# Designing a Minibinder for a Bacillota DUF5659 Domain-Containing Protein

The target is a DUF5659 domain-containing protein from Bacillota.

Target sequence: MKDSNFEKLQKLYEQGYRCIRYDDVKDEKMNIYLQNFDIEEKTKALEVLDFNEKVQVIDFINKNNLFK

Starting minibinder sequence: SEKERYKRLFLRLKKMVEKAKNEKELEKVKKEVIKELKKVFERVLKKVKDEKEREKAIRQFKMYVDALKEMPLGQTPALVNFVKFLYKVEAKNN

Computed backbone of the complex, before any changes:
């Protein structure tokens, strides 16, 4: 079985990556840009096409965009 | 508390960013935000005694600044990550 984009995003967060920005162009692909500031790697991009996955991913990013 | 102080800092800076109505205003606000975060970082960096930790923190700071410069209108994930970084460095070195 193939990981969904939401599952891929969750695994990246577990590895220390954090979303730094995303493109949300209506009716087009969404690119999520992630950086791991602890290991000084290049920005990674995750491409999401499915509407339901876009909703899941944005909700996850917004929930983690809080200072707790 | 220290954590609460950083929460208030984040909320204030987030409001500044969210008031920007266009890319030109956003770029002006980003410069102001970066200036404030640099002042905080310079204060926190004085607490970091280990030379290797100081050098790493400086490299990380530059990465957070670059991410903030690329933050688009209407989003603040780079900002929250930056403020969390500053809190973690200070908390580790208290």
């Amino acid at each position: 079985m193939k990981d969904s984009n939401f599952e891929k995003l969750q695994k990246l967060y577990e590895q220390g990556y954090r979303c730094i920005r995303y493109d949300d162009v209506k009716d087009e692909k969404m690119n999520i840009y992630l950086q791991n500031f602890d290991i000084e790697e290049k920005t990674k991009a995750l491409e999401v096409l499915d509407f339901n996955e876009k909703v899941q991913v944005i909700d996850f990013i917004n929930k983690n965009n809080l200072f707790k | 508390s220290e954590k609460e102080r950083y929460k208030r800092l984040f909320l204030r800076l987030k409001k500044m960013v969210e008031k920007a109505k266009n890319e030109k205003e956003l770029e002006k606000v980003k410069k102001e935000v970066i200036k404030e975060l640099k002042k905080v970082f310079e204060r926190v960096l004085k607490k970091v005694k280990d030379e290797k930790e100081r050098e790493k923190a400086i490299r990380q700071f530059k990465m957070y600044v670059d991410a903030l410069k690329e933050m688009p209108l209407g989003q603040t994930p780079a900002l929250v990550n930056f403020v969390k970084f500053l809190y973690k460095v200070e908390a580790k070195n208290n």

The structures and the binding outcomes below are all computed, read from modelled complexes and how well their interfaces score; none of it was measured.

## Helix 4 on the strands, helix 1 on the tail

The binder's Pro77 sits at the start of helix 4, where it touches Cys19 and Ile20 on a strand of the target. Should p.Pro77Ile be considered a gain-of-binding variant?

Yes, it is predicted to gain binding, and it is carried forward. Ile77 keeps both contacts and adds the target's Tyr22 and Ile61. Elsewhere, the binder's Glu70 loses its salt bridge with Arg21, and Asn81 loses its contact with Arg18. The gain probably comes from a larger greasy side chain covering more of a largely hydrophobic patch.

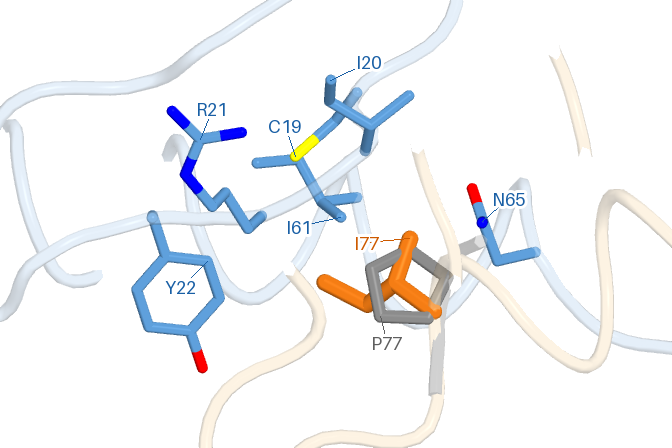
Close-up of p.Pro77Ile, with the old side chain gray, the new one orange, and target residues including Cys19, Ile20, Tyr22 and Ile61 blue. Here and below, any dashes link polar atoms that lie close in one sampled model; only those that persist from model to model count as bonds in the text.

The next step moves to helix 1. There Lys3 lies against the target's Lys68, near the end of the chain, and its side chain hydrogen-bonds to that residue's backbone. What verdict would you give p.Lys3Arg for binding the target?

Neutral; binding is predicted to stay flat, so Lys3 remains. Arg3 keeps both the hydrogen bond and the contact with Lys68, while the binder's Lys7 loses its own contact there. One positively charged, hydrogen-bonding side chain has replaced another, which likely explains the small effect.

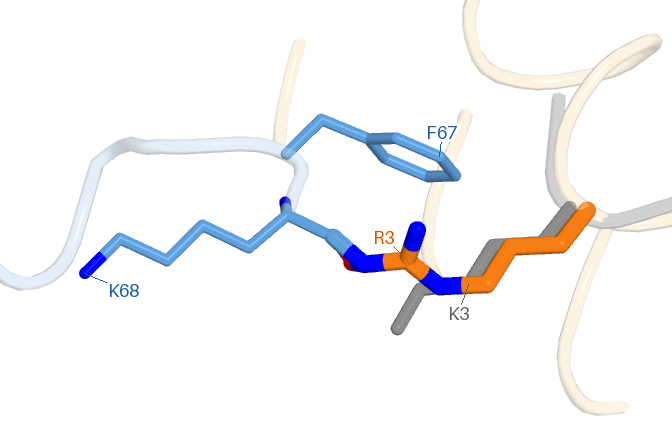
Close-up of p.Lys3Arg beside the target's Phe67 and Lys68.

One turn along helix 4 from Ile77, the side chain of Asn81 hydrogen-bonds to the backbone of the target's Cys19. Could you let me know whether p.Asn81Lys tends to improve or spoil binding to the target?

It tends to spoil it, and by a large margin in the prediction, so Asn81 stays. The model no longer settles on a dependable placement for the binder, which leaves no new contacts to read. A plausible cause is the positive charge, which would sit close to the target's Arg18 and the greasy Ile20.

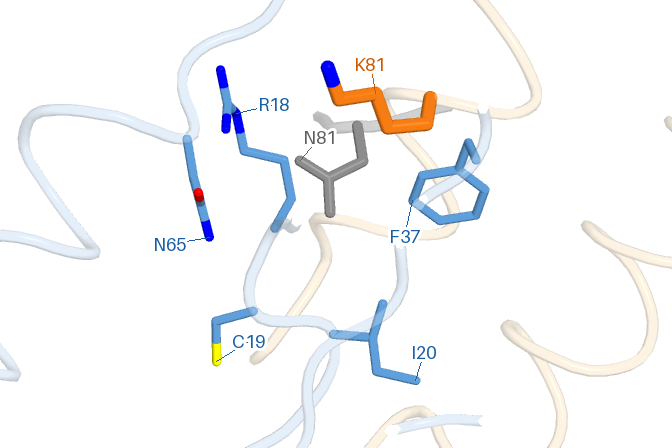
Close-up of p.Asn81Lys, with Arg18, Cys19 and Ile20 among the target residues drawn.

Back at position 3, the lysine still holds the backbone of the target's Lys68 and rests against that residue. Should p.Lys3Phe be considered a gain-of-binding variant?

No, binding is predicted to be neutral, and the best design so far is unchanged. Phe3 gives up the hydrogen bond but lies against both Phe67 and Lys68 of the target. Two contacts are lost nearby: Lys7 with Lys68, and the binder's Tyr87 with Phe67. The new aromatic contact may roughly pay for what is lost.

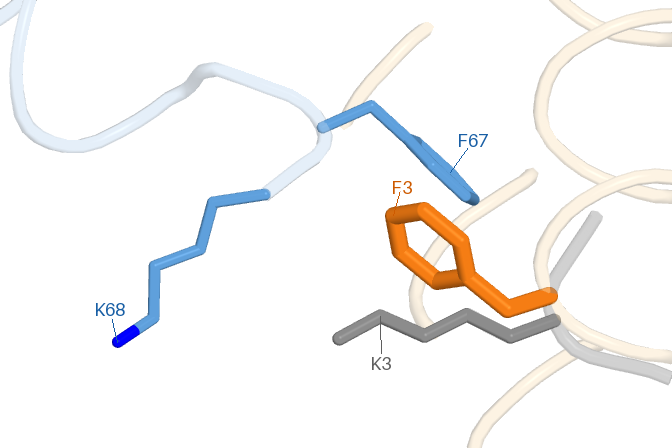
Close-up of p.Lys3Phe beside the target's Phe67 and Lys68.

Position 81 comes up again, with Asn81 still bonded to the backbone of the target's Cys19. What verdict would you give p.Asn81Leu for binding the target?

Favourable; binding is predicted to go up, and Leu81 joins the best design so far. The hydrogen bond to Cys19 disappears, and the leucine lies against Arg18 and Ile20 instead. An uncharged, greasy side chain seems to suit this strand, which also fits the poor showing of lysine here.

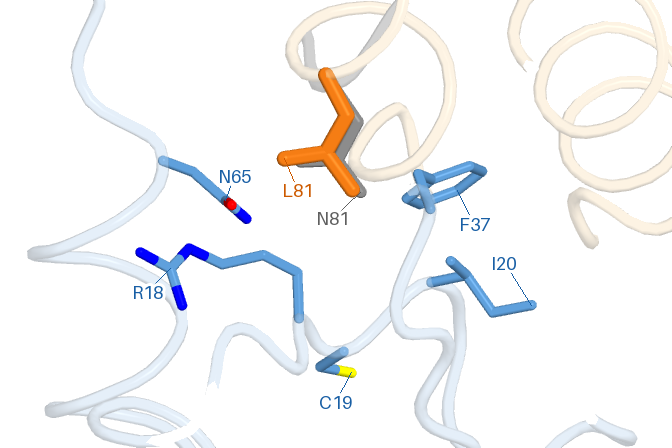
Close-up of p.Asn81Leu, with Arg18, Cys19 and Ile20 among the target residues drawn.

## Helix 1 along the target's C-terminal tail

Glu2 is near the start of helix 1 and has no lasting contact with the target. Could you let me know whether p.Glu2Ile tends to improve or spoil binding to the target?

It seems to do neither in the prediction, and Glu2 is kept. Ile2 finds no lasting contact either. With no target surface in reach, a change from charged to greasy probably has little to act on.

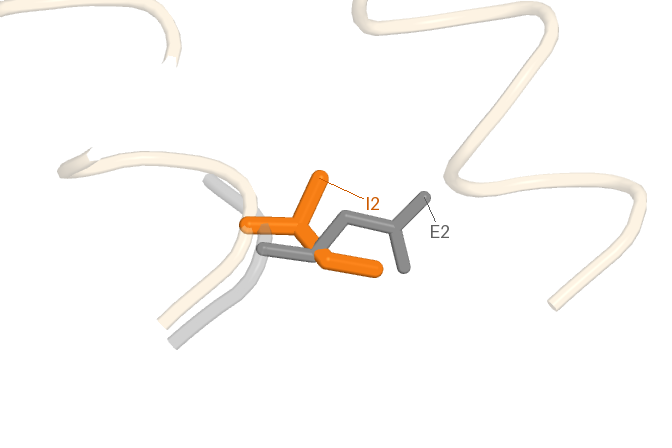
Close-up of p.Glu2Ile, where no target residue is close enough to be drawn.

Its neighbour Lys3 still touches the target's Lys68 and hydrogen-bonds to its backbone. Should p.Lys3Leu be considered a gain-of-binding variant?

No, binding is predicted to be neutral, and the lysine stays. Leu3 loses both links to Lys68 and rests on the target's Phe67 instead. As with phenylalanine at this position, a greasy contact appears to make up for the missing hydrogen bond.

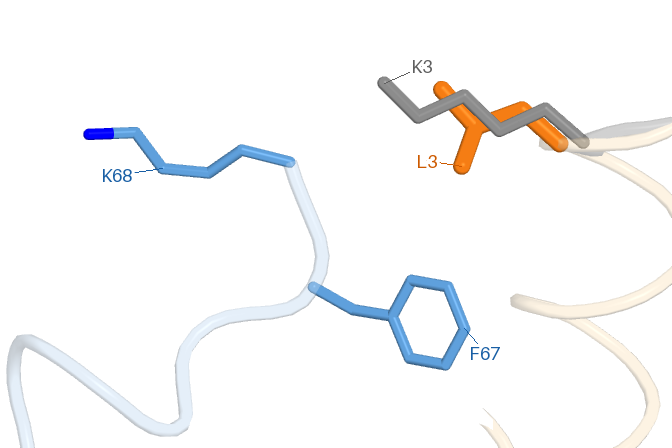
Close-up of p.Lys3Leu beside the target's Phe67 and Lys68.

Two turns further along helix 1, Phe10 stacks its bulk against the target's Phe67. What verdict would you give p.Phe10Leu for binding the target?

Favourable; binding is predicted to go up, and Leu10 is carried forward. The leucine still touches Phe67. Around it, Lys3 shifts its contact from Lys68 to Phe67, the backbone of Ile77 gains a hydrogen bond to the target's Asn65, and Lys84 loses one to the backbone of Asn64. The smaller side chain may fit better, but these mixed changes do not clearly account for the gain.

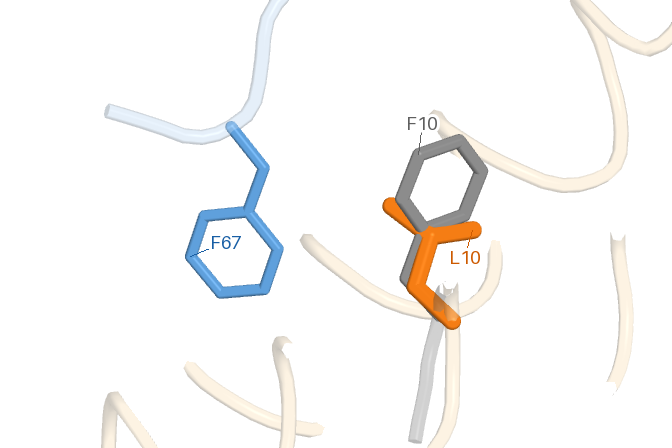
Close-up of p.Phe10Leu against the target's Phe67.

In this updated design, Lys3 touches the target's Phe67 and still hydrogen-bonds to the backbone of Lys68. Could you let me know whether p.Lys3Gln tends to improve or spoil binding to the target?

It is predicted to do neither, so Lys3 remains. Gln3 keeps the hydrogen bond but drops the contact with Phe67. Glutamine is polar yet uncharged, which suggests that a positive charge is not essential here.

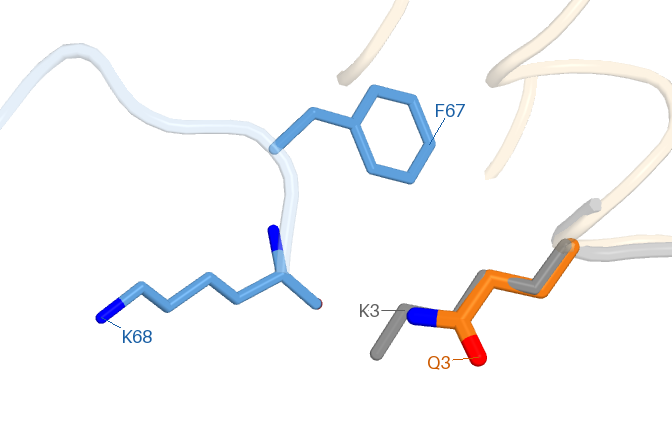
Close-up of p.Lys3Gln beside the target's Phe67 and Lys68.

Lys7 lies one turn further along, touching both Phe67 and Lys68 of the target. Should p.Lys7Met be considered a gain-of-binding variant?

No, binding is predicted to be neutral, and Lys7 is retained. Met7 holds on to Phe67 but lets go of Lys68, which Lys3 now touches instead. The flexible, greasy methionine probably serves Phe67 about as well as the long lysine chain does.

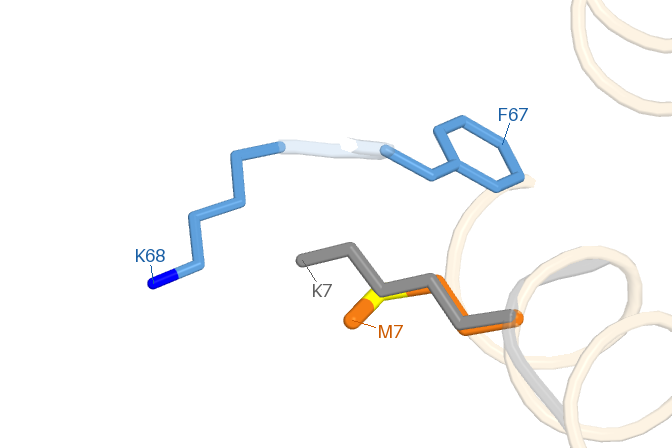
Close-up of p.Lys7Met beside the target's Phe67 and Lys68.

Arginine now returns at position 3, this time with Leu81 and Leu10 in place. The lysine it replaces touches Phe67 and hydrogen-bonds to the backbone of Lys68. What verdict would you give p.Lys3Arg for binding the target in this setting?

Neutral; binding is again predicted to be flat, and the lysine stays. Arg3 keeps the hydrogen bond and loses the contact with Phe67. The shared charge and hydrogen-bonding ability likely explain why the swap matters so little in either setting.

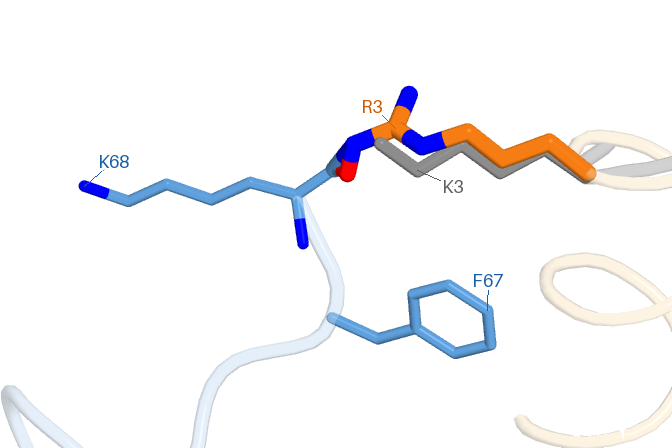
Close-up of p.Lys3Arg in the updated design, beside the target's Phe67 and Lys68.

## The loop before helix 4, and its neighbours

Gln75 sits in the loop leading into helix 4. It rests on the target's Tyr22, and its side chain hydrogen-bonds to that residue's backbone. Could you let me know whether p.Gln75Trp tends to improve or spoil binding to the target?

It tends to spoil it, with a large predicted loss, so Gln75 is kept. No trustworthy placement of the binder emerges, and so there are no new contacts to describe. Tryptophan lacks glutamine's amide group, and losing the polar link to Tyr22 is a likely part of the problem.

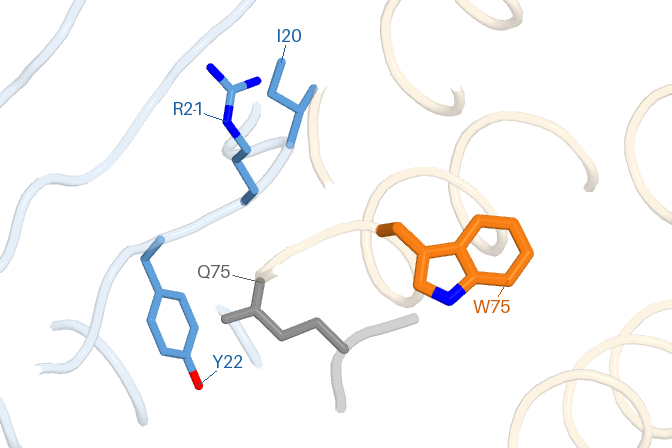
Close-up of p.Gln75Trp, laid onto the earlier design's pose, near the target's Ile20, Arg21 and Tyr22.

On helix 3, the side chain of Gln60 hydrogen-bonds to the backbone of the target's Phe37 and also to Asp38. Should p.Gln60Tyr be considered a gain-of-binding variant?

No, it is predicted to lose binding, and Gln60 stays. Yet Tyr60 hydrogen-bonds to the backbone of Phe37 and Asp38 and touches both, along with Glu40. Met63 also gains a contact with Glu40, and Glu70 a salt bridge with Arg21, while Ala67 loses Phe37. On contacts alone this looks richer, so they do not explain the loss.

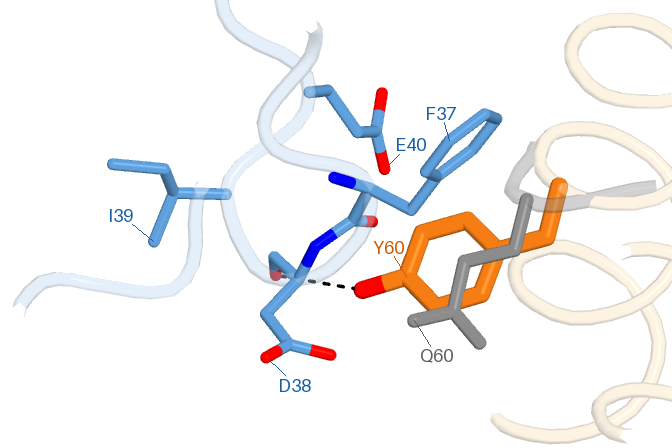
Close-up of p.Gln60Tyr, with the target's Phe37, Asp38, Ile39 and Glu40.

Ile77 now touches the target's Cys19, Ile20, Tyr22 and Asn65, and its backbone hydrogen-bonds to Asn65. What verdict would you give p.Ile77Leu for binding the target?

Neutral; binding is predicted to hold level, and isoleucine is kept. Leu77 swaps Cys19 for Ile61 and retains the other contacts and the backbone hydrogen bond, while Leu81 loses its contact with Ile20. The two side chains are alike in size and greasiness, which probably makes them near equivalents here.

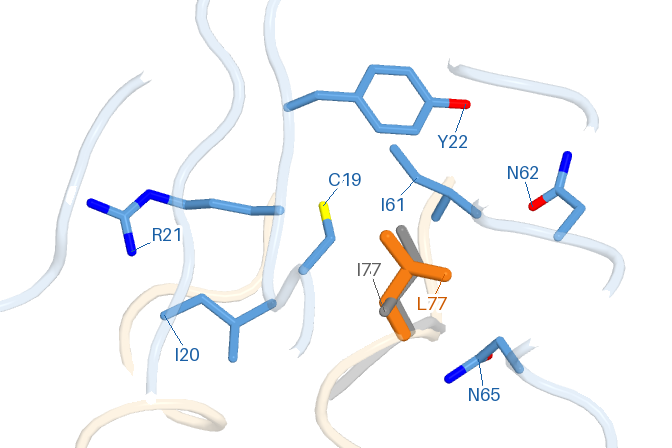
Close-up of p.Ile77Leu, with Cys19, Ile20, Tyr22, Ile61 and Asn65 among the target residues drawn.

Gln75 is tried again, still resting on the target's Tyr22 and bonded to its backbone. Could you let me know whether p.Gln75Ile tends to improve or spoil binding to the target?

It tends to spoil it, once more with a large predicted loss, and the glutamine remains. The binder's position again cannot be modelled with confidence. Isoleucine is much smaller than tryptophan but also lacks the amide, so the missing polar link is the simplest reading that covers both.

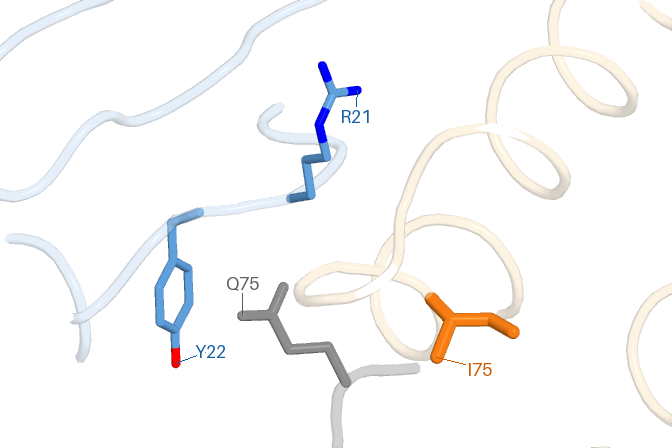
Close-up of p.Gln75Ile, laid onto the earlier design's pose, near the target's Arg21 and Tyr22.

Val80, on helix 4, touches the target's Asn65. Should p.Val80His be considered a gain-of-binding variant?

No, it is predicted to lose binding, and Val80 stays. His80 touches Leu66 instead. Ile77 gains Arg21 but loses both its contact and its hydrogen bond with Asn65. Leu81 picks up Asn65, and Lys84 loses its hydrogen bond to the backbone of Leu66. The bulkier, more polar ring may be disturbing its neighbours.

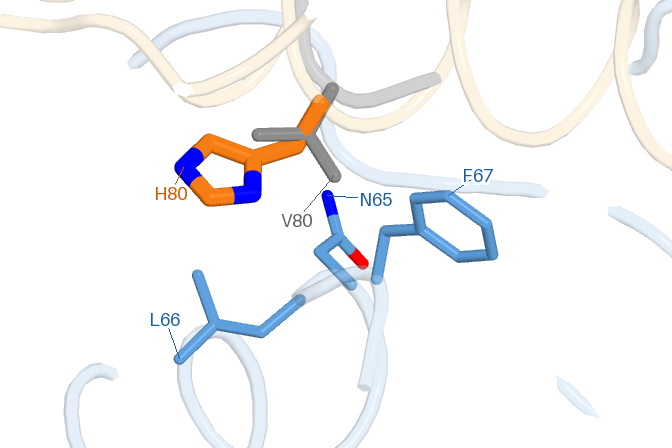
Close-up of p.Val80His, with the target's Asn65, Leu66 and Phe67.

Lys7 is tested with a much larger replacement while it still touches the target's Phe67 and Lys68. What verdict would you give p.Lys7Trp for binding the target?

Neutral; binding is predicted to be flat, and Lys7 is kept. Trp7 touches Phe67 but not Lys68, which Lys3 now reaches. Aromatic contact with Phe67 seems only to match what lysine already offers.

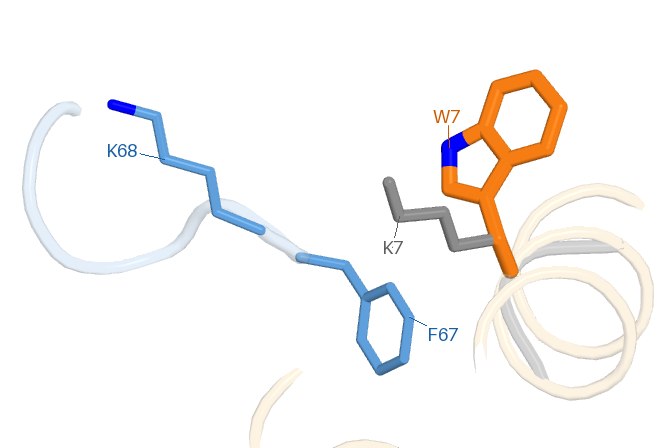
Close-up of p.Lys7Trp beside the target's Phe67 and Lys68.

Glu70, near the end of helix 3, lies against the target's Arg21. Could you let me know whether p.Glu70Met tends to improve or spoil binding to the target?

It is predicted to do neither, and Glu70 stays. Met70 touches Ile20 as well as Arg21, and its backbone hydrogen-bonds to Arg21. Added greasy contact may offset the loss of a negative charge facing arginine.

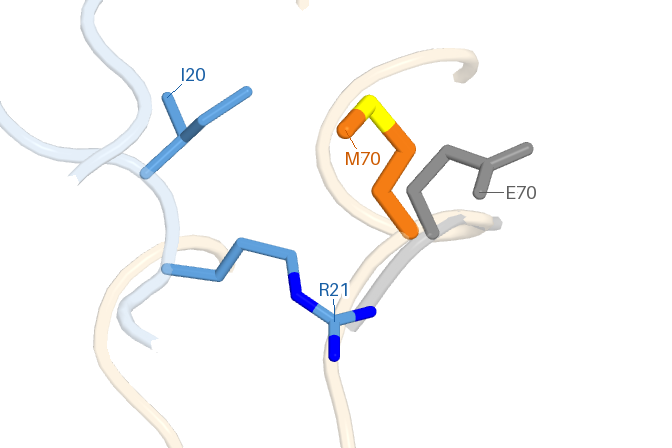
Close-up of p.Glu70Met beside the target's Ile20 and Arg21.

## The whole interface

The overall best design carries p.Pro77Ile, p.Asn81Leu and p.Phe10Leu, and is predicted to bind far better than the starting design.

Best design sequence: SEKERYKRLLLRLKKMVEKAKNEKELEKVKKEVIKELKKVFERVLKKVKDEKEREKAIRQFKMYVDALKEMPLGQTIALVLFVKFLYKVEAKNN

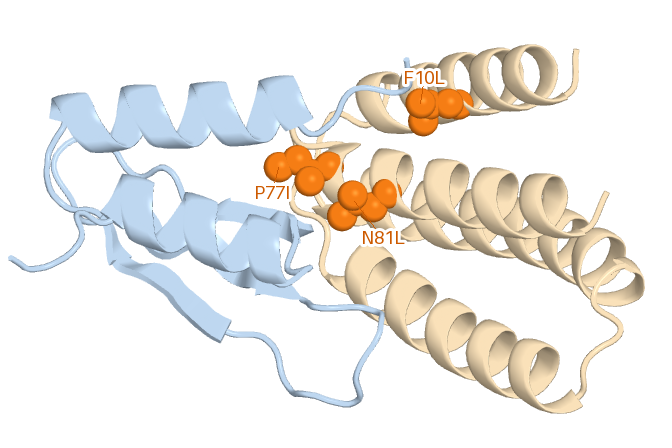
The whole final complex, with the target pale blue, the binder pale orange, and the side chains that differ from the start shown as orange spheres.

## What this target wants from a binder

The predictions favor a greasy helix 4 against the target's strand around Cys19 to Tyr22. Position 77 wants a mid-sized hydrophobic side chain: isoleucine beats proline, and leucine matches it. Position 81 favors leucine over asparagine, and lysine is one to avoid. At position 80, valine is preferred to histidine.

The loop is the most demanding spot. Glutamine at position 75 links to the backbone of Tyr22, and both greasy replacements are predicted to be very costly. On helix 3, glutamine at position 60 is favored over tyrosine, though the contacts do not say why.

The target's Phe67 is a broad greasy landing site for helices 1 and 4. Leucine at position 10 is favored over phenylalanine, for reasons that remain uncertain. Positions 3 and 7 accept polar, charged or greasy side chains with little predicted change, and so does position 70 for the one swap tried. Position 2 is out of reach and is a poor place to look for gains.

Other contacts, such as the salt bridge between the binder's Arg59 and the target's Glu40, or Tyr6 and Tyr87 against Phe67, were never varied, so their importance is still open.